Q: The target is phosphoserine phosphatase, a haloacid dehalogenase.

Target sequence: MNCGTTMNTFSTITKNANHFSEPLNACFLSGWQTPSQPIILSDFDGTISDLDVTDTLLQHFGMEGCEELEELWLAGKISSKECMSKQIALMRASLPQLNEVLDTITIDPYFIDLLNYTHRQKIAVKIVSDGLDYAIEYILKKYGIKDIPIYANHLLHDFNNGWRLTFPYANKTCVKGSGNCKCALVKQHQSQTNSILYVGDGASDFCVSNKVDVVFAKSKLINYCQDNNIAYHAIHGFDDVLKFLPKILQNTMDQSIAITLTD

Starting nanobody: QVQLVESGGALVQPGGSLRLSCAASGRTDNIKDMRWYRQAPGKEREWVAYIFLNPDYILYEDSVKGRFTISRDDARNTVYLQMNSLKPEDTAVYYCAAIVQDKDTNSLYWGQGTQVTVSS

Folding the sequences together gives this model.
């Protein structure tokens, strides 16, 4: 009777369905409590959105010098944080011009179905991103999505159509860069819940992939998980997440329903 | 290289109905989604309804849910907005829009707009 153990073992979902087929009823009945719901953490760029927001904005509005900064970053002479900060400082656009470009960025519409489903299941969904808070909020609002927690870099509008970044979550959770920030956020949430499901697609998600209970991997993250023997579910979009998620929750829900019915 | 032409705007009484059309021409095979927006005098343009074209997915702004229906006719490359139970606050210029994807870039195309006036 290992009720908590099977829920907390990351590999149990992907390795051995027999753990979930065992008679867990007696365990839950002996200690009447509703099991903790998982939390979902998702990257934004390339995971929820179709395009990288920062790259798209810099393509339209970046002044001379942005390419040189990227070359310095690739050569290891500046950090990704410094590169992005200086590139945004070279961006010139009015707010309406910025919004017009943001209006061209689309999202996976099945993310909306995920939010509706998880809301009904009382599962929290949060965005963890190296991108721009204003831009993420603007894009999501255009699809009727609000009230989702976003952990991202803070974009500020200056005079004369200038822009700058601040990094509220680098100081709070990570000193050394975006990859460490996501790991610190995951660690913070591990103290609040029994399991974390992560959705990601790229290099910024590599650090997190072996620190969460379930990985939904797109694109480059698939190859990383394969190469590093990390259990994952391969996805092309949130419709695939929706296929896997009810089975994970159904095992927990079946245990909860059995407890409720014995009331 | 997509052209959008709206039609169907009119003056109607509260509680009435209208059907707007948006005909697309040009490179229509690259369209990701088609959209209706509206703009009331003195207000910002706001979204009304989206229809994603692959896979089919429809999204409505909260104030129009249950009253408005977006649909498409692929044979005519046309998207419709059926507006029922119209209210004075629905008075606006209605714009059709399309997102076209070409490789790793997106473009947003707009129609000219069609006036809807709901007045008693």
């Amino acid at each position: 009777m290992n009720c908590g153990t099977t829920m907390n073992t990351f590999s149990t979902i992907t390795k051995n369905a027999n753990h979930f087929s065992e008679p867990l009823n007696a365990c839950f009945l002996s200690g009447w409590q509703t099991p903790s719901q998982p939390i979902i953490l998702s990257d934004f760029d390339g995971t929820i959105s179709d395009l990288d927001v920062t790259d798209t904005l810099l393509q339209h509005f970046g002044m001379e010098g942005c390419e040189e900064l990227e070359e310095l970053w690739l050569a290891g002479k500046i950090s990704s944080k410094e590169c992005m900060s200086k590139q945004i400082a070279l961006m010139r656009a009015s707010l309406p011009q910025l919004n017009e470009v943001l209006d061209t960025i689309t999202i996976d519409p099945y993310f909306i179905d995920l939010l509706n489903y998880t809301h009904r299941q009382k599962i929290a969904v949060k965005i963890v991103s190296d991108g721009l808070d204003y831009a993420i909020e603007y894009i999501l609002k255009k699809y009727g999505i609000k009230d989702i927690p976003i952990y991202a870099n803070h974009l500020l509008h200056d005079f004369n159509n200038g822009w700058r970044l601040t990094f509220p979550y680098a100081n709070k959770t990570c000193v050394k860069g975006s990859g460490n920030c996501k790991c610190a956020l995951v660690k913070q949430h591990q103290s609040q819940t029994n399991s974390i499901l992560y959705v990601g697609d790229g290099a910024s998600d590599f650090c997190v992939s072996n620190k969460v209970d379930v990985v939904f991997a797109k694109s480059k993250l698939i190859n990383y998980c394969q190469d590093n023997n990390i259990a994952y579910h391969a996805i092309h979009g949130f419709d695939d997440v929706l296929k896997f998620l009810p089975k994970i929750l159904q095992n927990t829900m079946d245990q909860s329903i059995a407890i409720t019915l014995t009331d | 290289q997509v052209q959008l032409v709206e039609s169907g705007g009119a003056l109607v009484q509260p509680g009435g109905s209208l059907r707007l059309s948006c005909a697309a021409s040009g490179r229509t095979d690259n369209i990701k989604d088609m959209r209706w927006y509206r703009q009331a005098p003195g207000k910002e343009r706001e979204w009304v309804a989206y229809i994603f074209l692959n896979p089919d997915y429809i999204l409505y702004e909260d104030s129009v849910k249950g009253r408005f229906t977006i649909s498409r006719d692929d044979a005519r490359n046309t998207v419709y907005l059926q507006m029922n139970s119209l209210k004075p606050e629905d008075t606006a210029v209605y714009y059709c829009a399309a997102i076209v994807q070409d490789k790793d870039t997106n473009s947003l195309y707009w129609g000219q707009g069609t006036q809807v006036t709901v007045s008693s």

A: The structures and binding effects described here, however plausible, are computed rather than measured.

Q: What does Tyr50Asp do in the binder's CDR2, where the tyrosine lies against target Lys142 and Tyr143 and hydrogen-bonds to the Lys142 backbone?

A: It is predicted to diminish binding greatly. No reliable binding pose emerges, probably because aspartate has neither the ring for packing nor the reach for that bond.

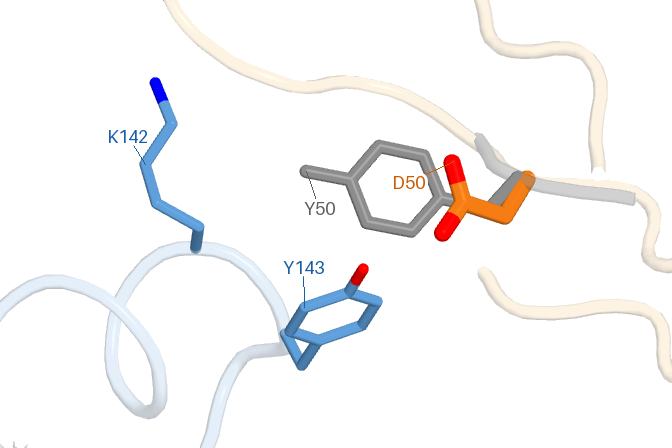
Tyr50Asp is overlaid on the parent's pose near target Lys142 and Tyr143, with the old side chain gray, the new one orange and target residues blue. Throughout, dashed lines are the polar contacts of just the one model drawn; the text counts only contacts that most of the models share.

Q: Binder Tyr57, also in CDR2, contacts target Pro109, Tyr110, Ile112 and Asp113, hydrogen-bonding to the aspartate. What about Tyr57Phe?

A: This mutant is predicted to bind far more weakly, and its placement is uncertain. Only the hydroxyl is removed, which suggests that the bond to Asp113 matters.

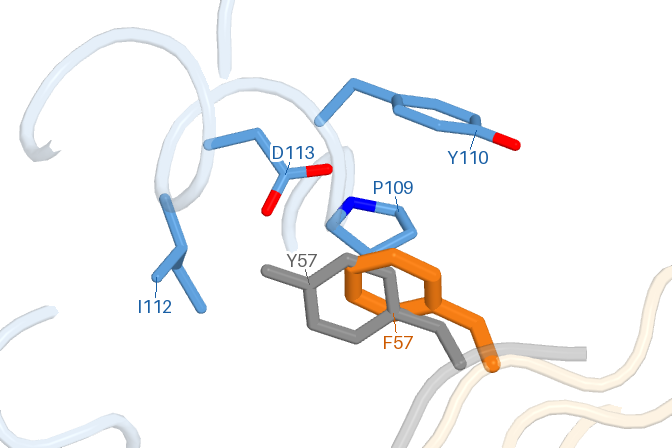
Tyr57Phe is shown with target Pro109, Tyr110, Ile112 and Asp113.

Q: And Tyr57Val, at the same patch?

A: Predicted binding is sharply reduced, with no dependable pose. Valine presumably supplies neither the hydrogen bond nor the ring's broad surface.

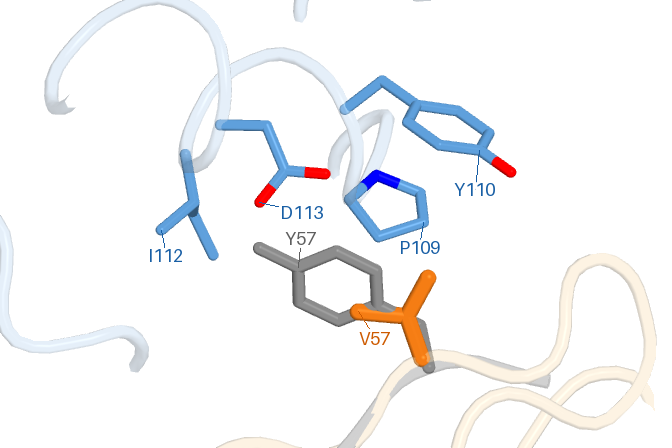
Tyr57Val is shown with target Pro109, Tyr110, Ile112 and Asp113.

Q: In CDR3, binder Thr105 only grazes target Gln59. How does Thr105Leu fare?

A: Predicted binding is essentially unchanged, so the starting design remains the parent sequence. Leucine also just brushes Gln59, apparently adding little.

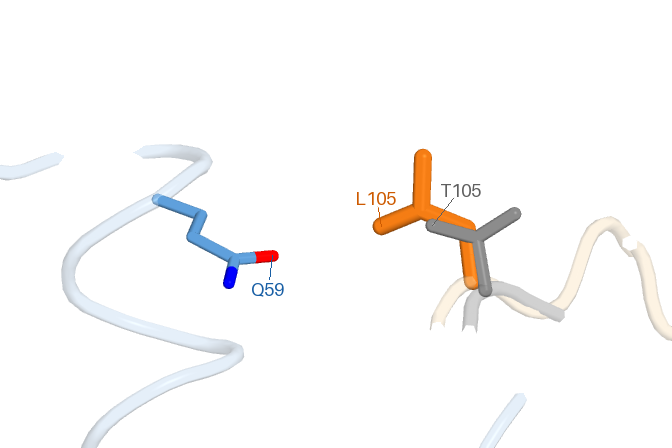
Thr105Leu appears beside target Gln59.

Q: What if Tyr50Glu replaces the binder ring that rests on target Lys142 and Tyr143?

A: That is expected to reduce affinity greatly. The binder shifts, and Glu50 hydrogen-bonds to target His233. Binder Arg35 loses its bond to target Tyr143, and binder Pro55 leaves target Tyr110. Both acids fare badly despite the nearby lysine, so the site seems to favor tyrosine's shape over a negative charge.

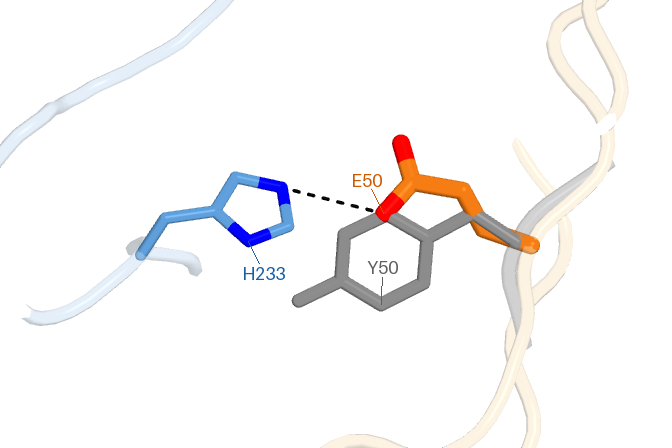
Tyr50Glu is shown near target His233, with the parent overlaid on the new pose.

Q: How about Tyr57Leu, replacing the tyrosine bonded to target Asp113?

A: Much weaker binding is predicted, without a convincing pose. Like phenylalanine and valine, leucine cannot make that bond, so hydrophobic bulk alone appears insufficient.

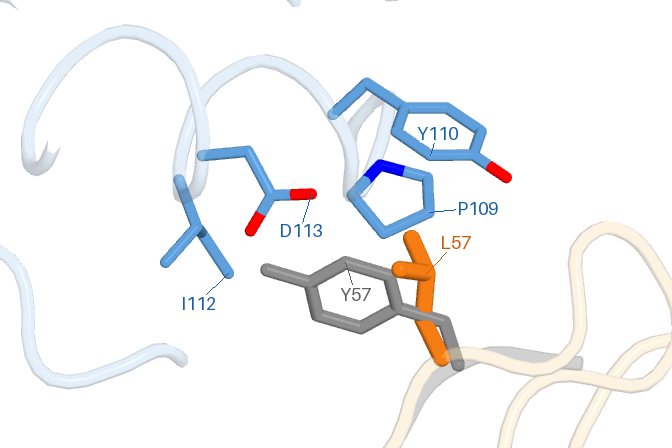
Tyr57Leu is overlaid on the parent's pose near target Pro109, Tyr110, Ile112 and Asp113.

Q: Binder Pro55 in CDR2 rests against target Tyr110. What follows from Pro55Tyr?

A: It is predicted to boost binding, and this mutant becomes the parent sequence. Tyr55 keeps the Tyr110 contact and adds target Asp108 and Pro109. The larger ring probably helps by covering more of this surface, where a loop enters a helix.

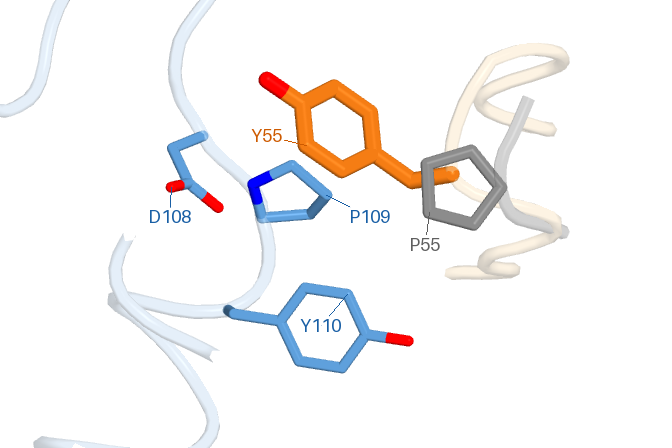
Pro55Tyr appears with target Asp108, Pro109 and Tyr110.

Q: In CDR2, Phe52 touches target Pro109 and Tyr143, while Tyr57 still bonds to target Asp113. What does Phe52Pro/Tyr57Met do?

A: The pair is expected to reduce affinity severely, and the binder cannot be placed with confidence. Two rings and a hydrogen bond are removed, and proline may distort the loop, but the substitutions' effects cannot be separated.

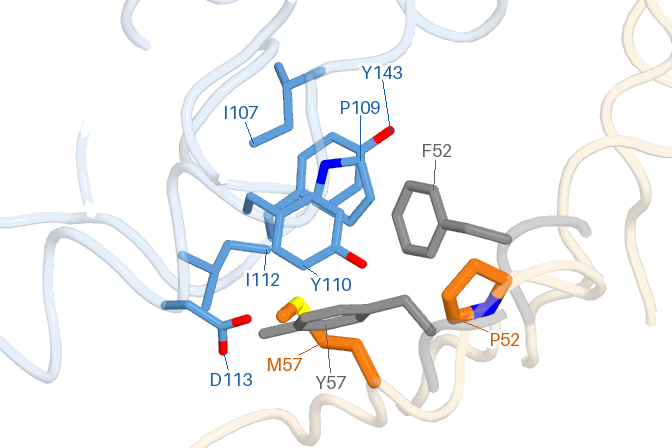
Phe52Pro/Tyr57Met is shown with target Ile107, Pro109, Tyr110, Ile112, Asp113 and Tyr143.

Q: Phe52Leu/Ile99His changes that same phenylalanine and a CDR3 isoleucine lying against target Thr104 and Thr106. What happens?

A: This mutant is predicted to bind much more weakly, with no trustworthy pose. Lost aromatic packing, a polar ring in place of isoleucine, or both could be responsible.

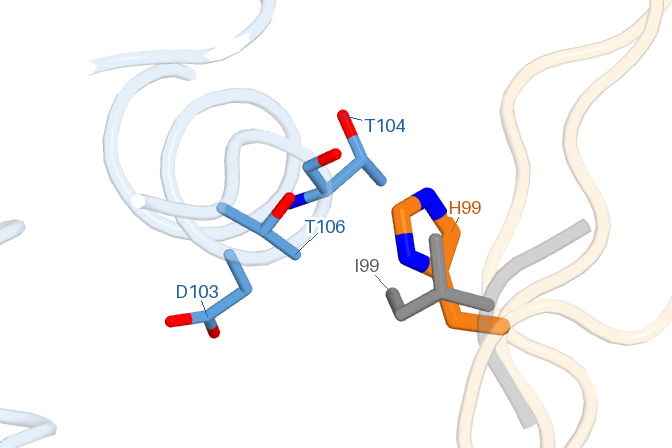
Ile99His appears with target Asp103, Thr104 and Thr106.

Q: Binder Asp33 in CDR1 scarcely reaches target Thr106, and binder Thr105 skims target Leu51 and Gln59. What about Asp33Glu/Thr105Leu?

A: Together they are expected to enhance affinity, and both enter the parent sequence. Glu33 hydrogen-bonds to target Thr106 and Tyr143 and lies against the latter, while Leu105 nestles against target Thr56, Gln59 and His60. Binder Arg35 gains a bond to the target's Asp103 backbone, although target Thr106 loses its bond to binder Lys32 and its packing with binder Ile99. Glutamate's extra reach may matter, since Thr105Leu was neutral earlier, but no mutant isolates Asp33Glu.

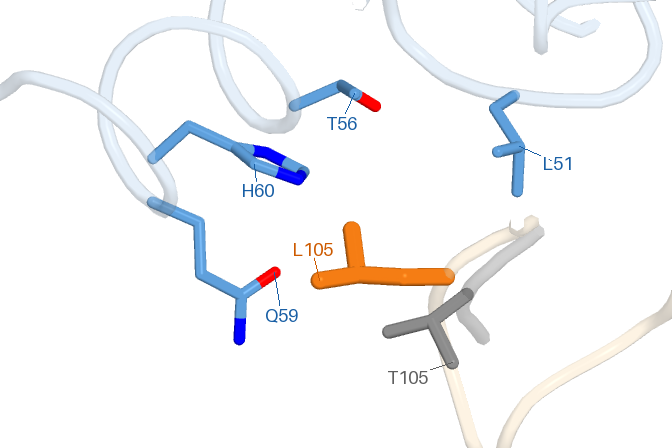
Thr105Leu is shown with target Leu51, Thr56, Gln59 and His60.

Q: Binder Tyr55 covers target Asp108, Pro109 and Tyr110. Does Tyr55Phe alter anything?

A: Predicted binding is about the same, and Tyr55 stays. Phenylalanine covers the same residues, suggesting that the hydroxyl is dispensable here, unlike at position 57.

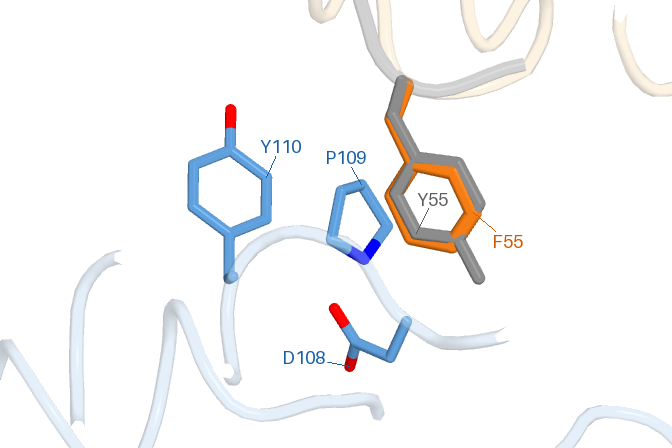
Tyr55Phe appears with target Asp108, Pro109 and Tyr110.

Q: What about Phe52Trp/Asp102Glu? Binder Phe52 meets target Pro109 and Tyr143, while Asp102 in CDR3 has no lasting target contact.

A: Affinity is expected to hold roughly steady, so neither is kept. Trp52 preserves the packing and hydrogen-bonds to target Thr106 and the Ile107 backbone, but binder Tyr55 loses contact with target Asp108. Glu102 finds no steady partner either.

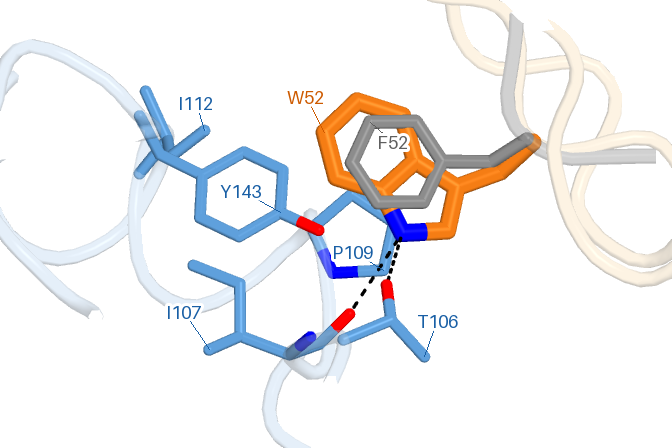
Phe52Trp is shown with target Thr106, Ile107, Pro109, Ile112 and Tyr143.

Q: And Phe52Trp/Asp104Lys, which also changes a CDR3 aspartate lightly touching target Leu51 and Gln59?

A: Predicted binding is practically unchanged, and the parent sequence stands. Trp52 brings the same gains and loss, while Lys104 only grazes Leu51, probably too peripheral to matter.

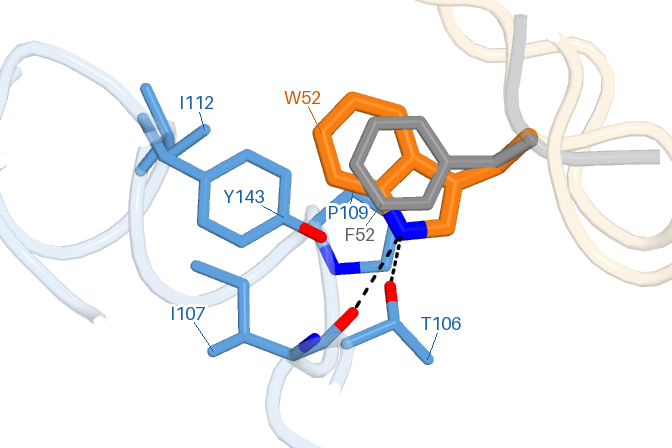
Phe52Trp from this pair appears with target Thr106, Ile107, Pro109, Ile112 and Tyr143.

Q: What does Phe52Trp do alone, against target Pro109 and Tyr143?

A: It is predicted to bind about as tightly as the parent sequence and is not adopted. The new hydrogen bonds recur, perhaps offset by the lost contact between binder Tyr55 and target Asp108, or by the cost of taking polar groups out of water.

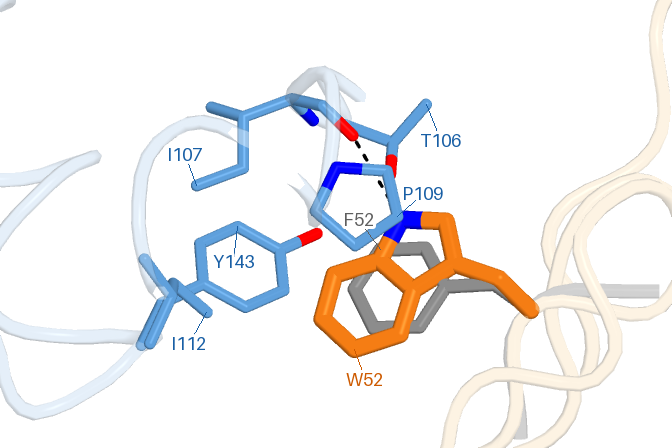
Phe52Trp alone is shown with target Thr106, Ile107, Pro109, Ile112 and Tyr143.

Q: How does Asp104Ser fare, where the binder brushes target Leu51 and Gln59?

A: No appreciable change in affinity is expected, so Asp104 stays. Serine makes the same glancing contacts, implying that the negative charge contributes little.

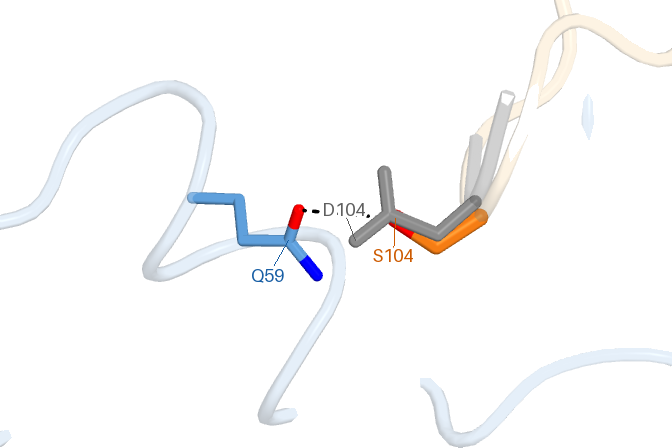
Asp104Ser appears beside target Gln59.

Q: What if Asp104Lys alone reverses the charge beside those target residues?

A: Predicted binding is again much the same, and the substitution is left out. Lysine skims only Leu51, consistent with a position largely indifferent to charge.

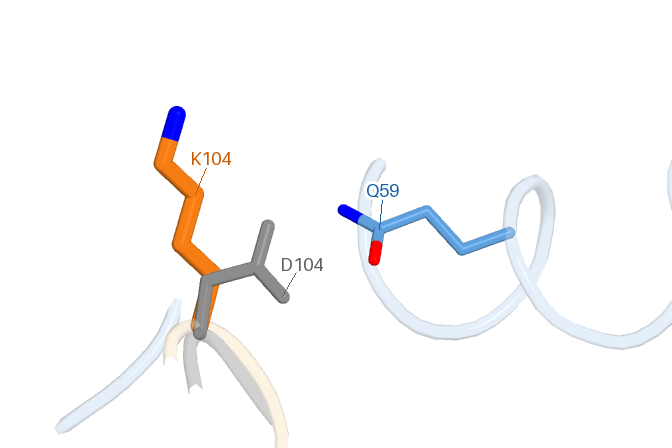
Asp104Lys appears beside target Gln59.

Q: Asp104Gly/Leu105Thr removes that aspartate and the binder leucine seated against target Thr56, Gln59 and His60. What is the result?

A: Predicted binding is roughly unchanged, and the parent sequence is retained. Gly104 makes only faint contact with target Leu51, as does Thr105 with Gln59. The leucine's packing therefore seems dispensable, which points toward Glu33 for the earlier gain, though the accompanying glycine leaves some doubt.

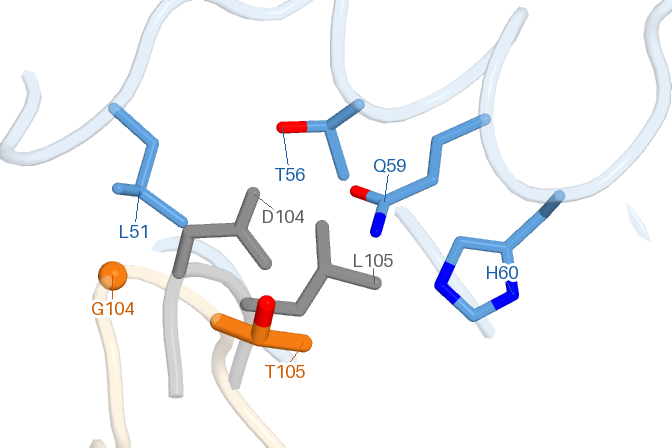
Asp104Gly/Leu105Thr is shown with target Leu51, Thr56, Gln59 and His60.

Q: Which design is best overall?

A: The one carrying Asp33Glu/Pro55Tyr/Thr105Leu, which is predicted to bind far more tightly than the starting nanobody, with a confidently modelled interface.

Its sequence: QVQLVESGGALVQPGGSLRLSCAASGRTDNIKEMRWYRQAPGKEREWVAYIFLNYDYILYEDSVKGRFTISRDDARNTVYLQMNSLKPEDTAVYYCAAIVQDKDLNSLYWGQGTQVTVSS

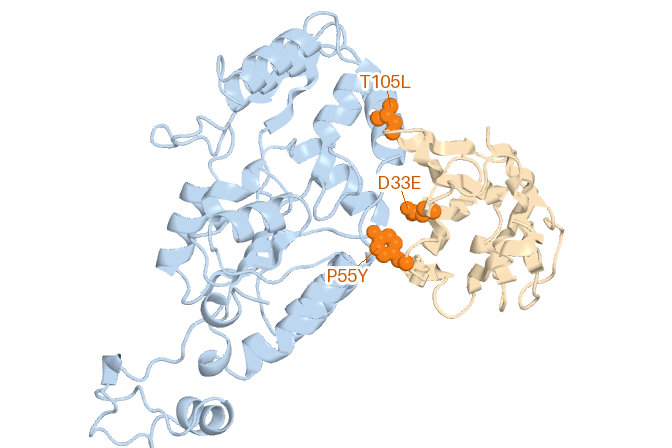
The final complex has the target in pale blue and the binder in pale orange, with side chains that differ from the start as orange spheres.

Q: What does this target want from a binder?

A: The predictions favor an aromatic CDR2 against the target's Pro109 to Asp113 stretch and its Lys142 and Tyr143. That means tyrosine at binder positions 50 and 57 for both packing and hydrogen bonds, phenylalanine or tryptophan at 52, and tyrosine or phenylalanine at 55.

Around this core, they favor polar side chains that reach their partners: binder Glu33 to target Thr106 and Tyr143, binder Arg35 to target Tyr143 and the Asp103 backbone, and binder Lys32 and Asn106 to target Asp50. Binder Leu59 and Ile99 add packing, though none of these surrounding residues is varied alone. Binder positions 102, 104 and 105 appear tolerant.

The changes to avoid are acids at binder position 50 and purely hydrophobic residues at 57. Nonaromatic residues at 52 and histidine at 99 are also suspect, although that evidence comes only from paired substitutions.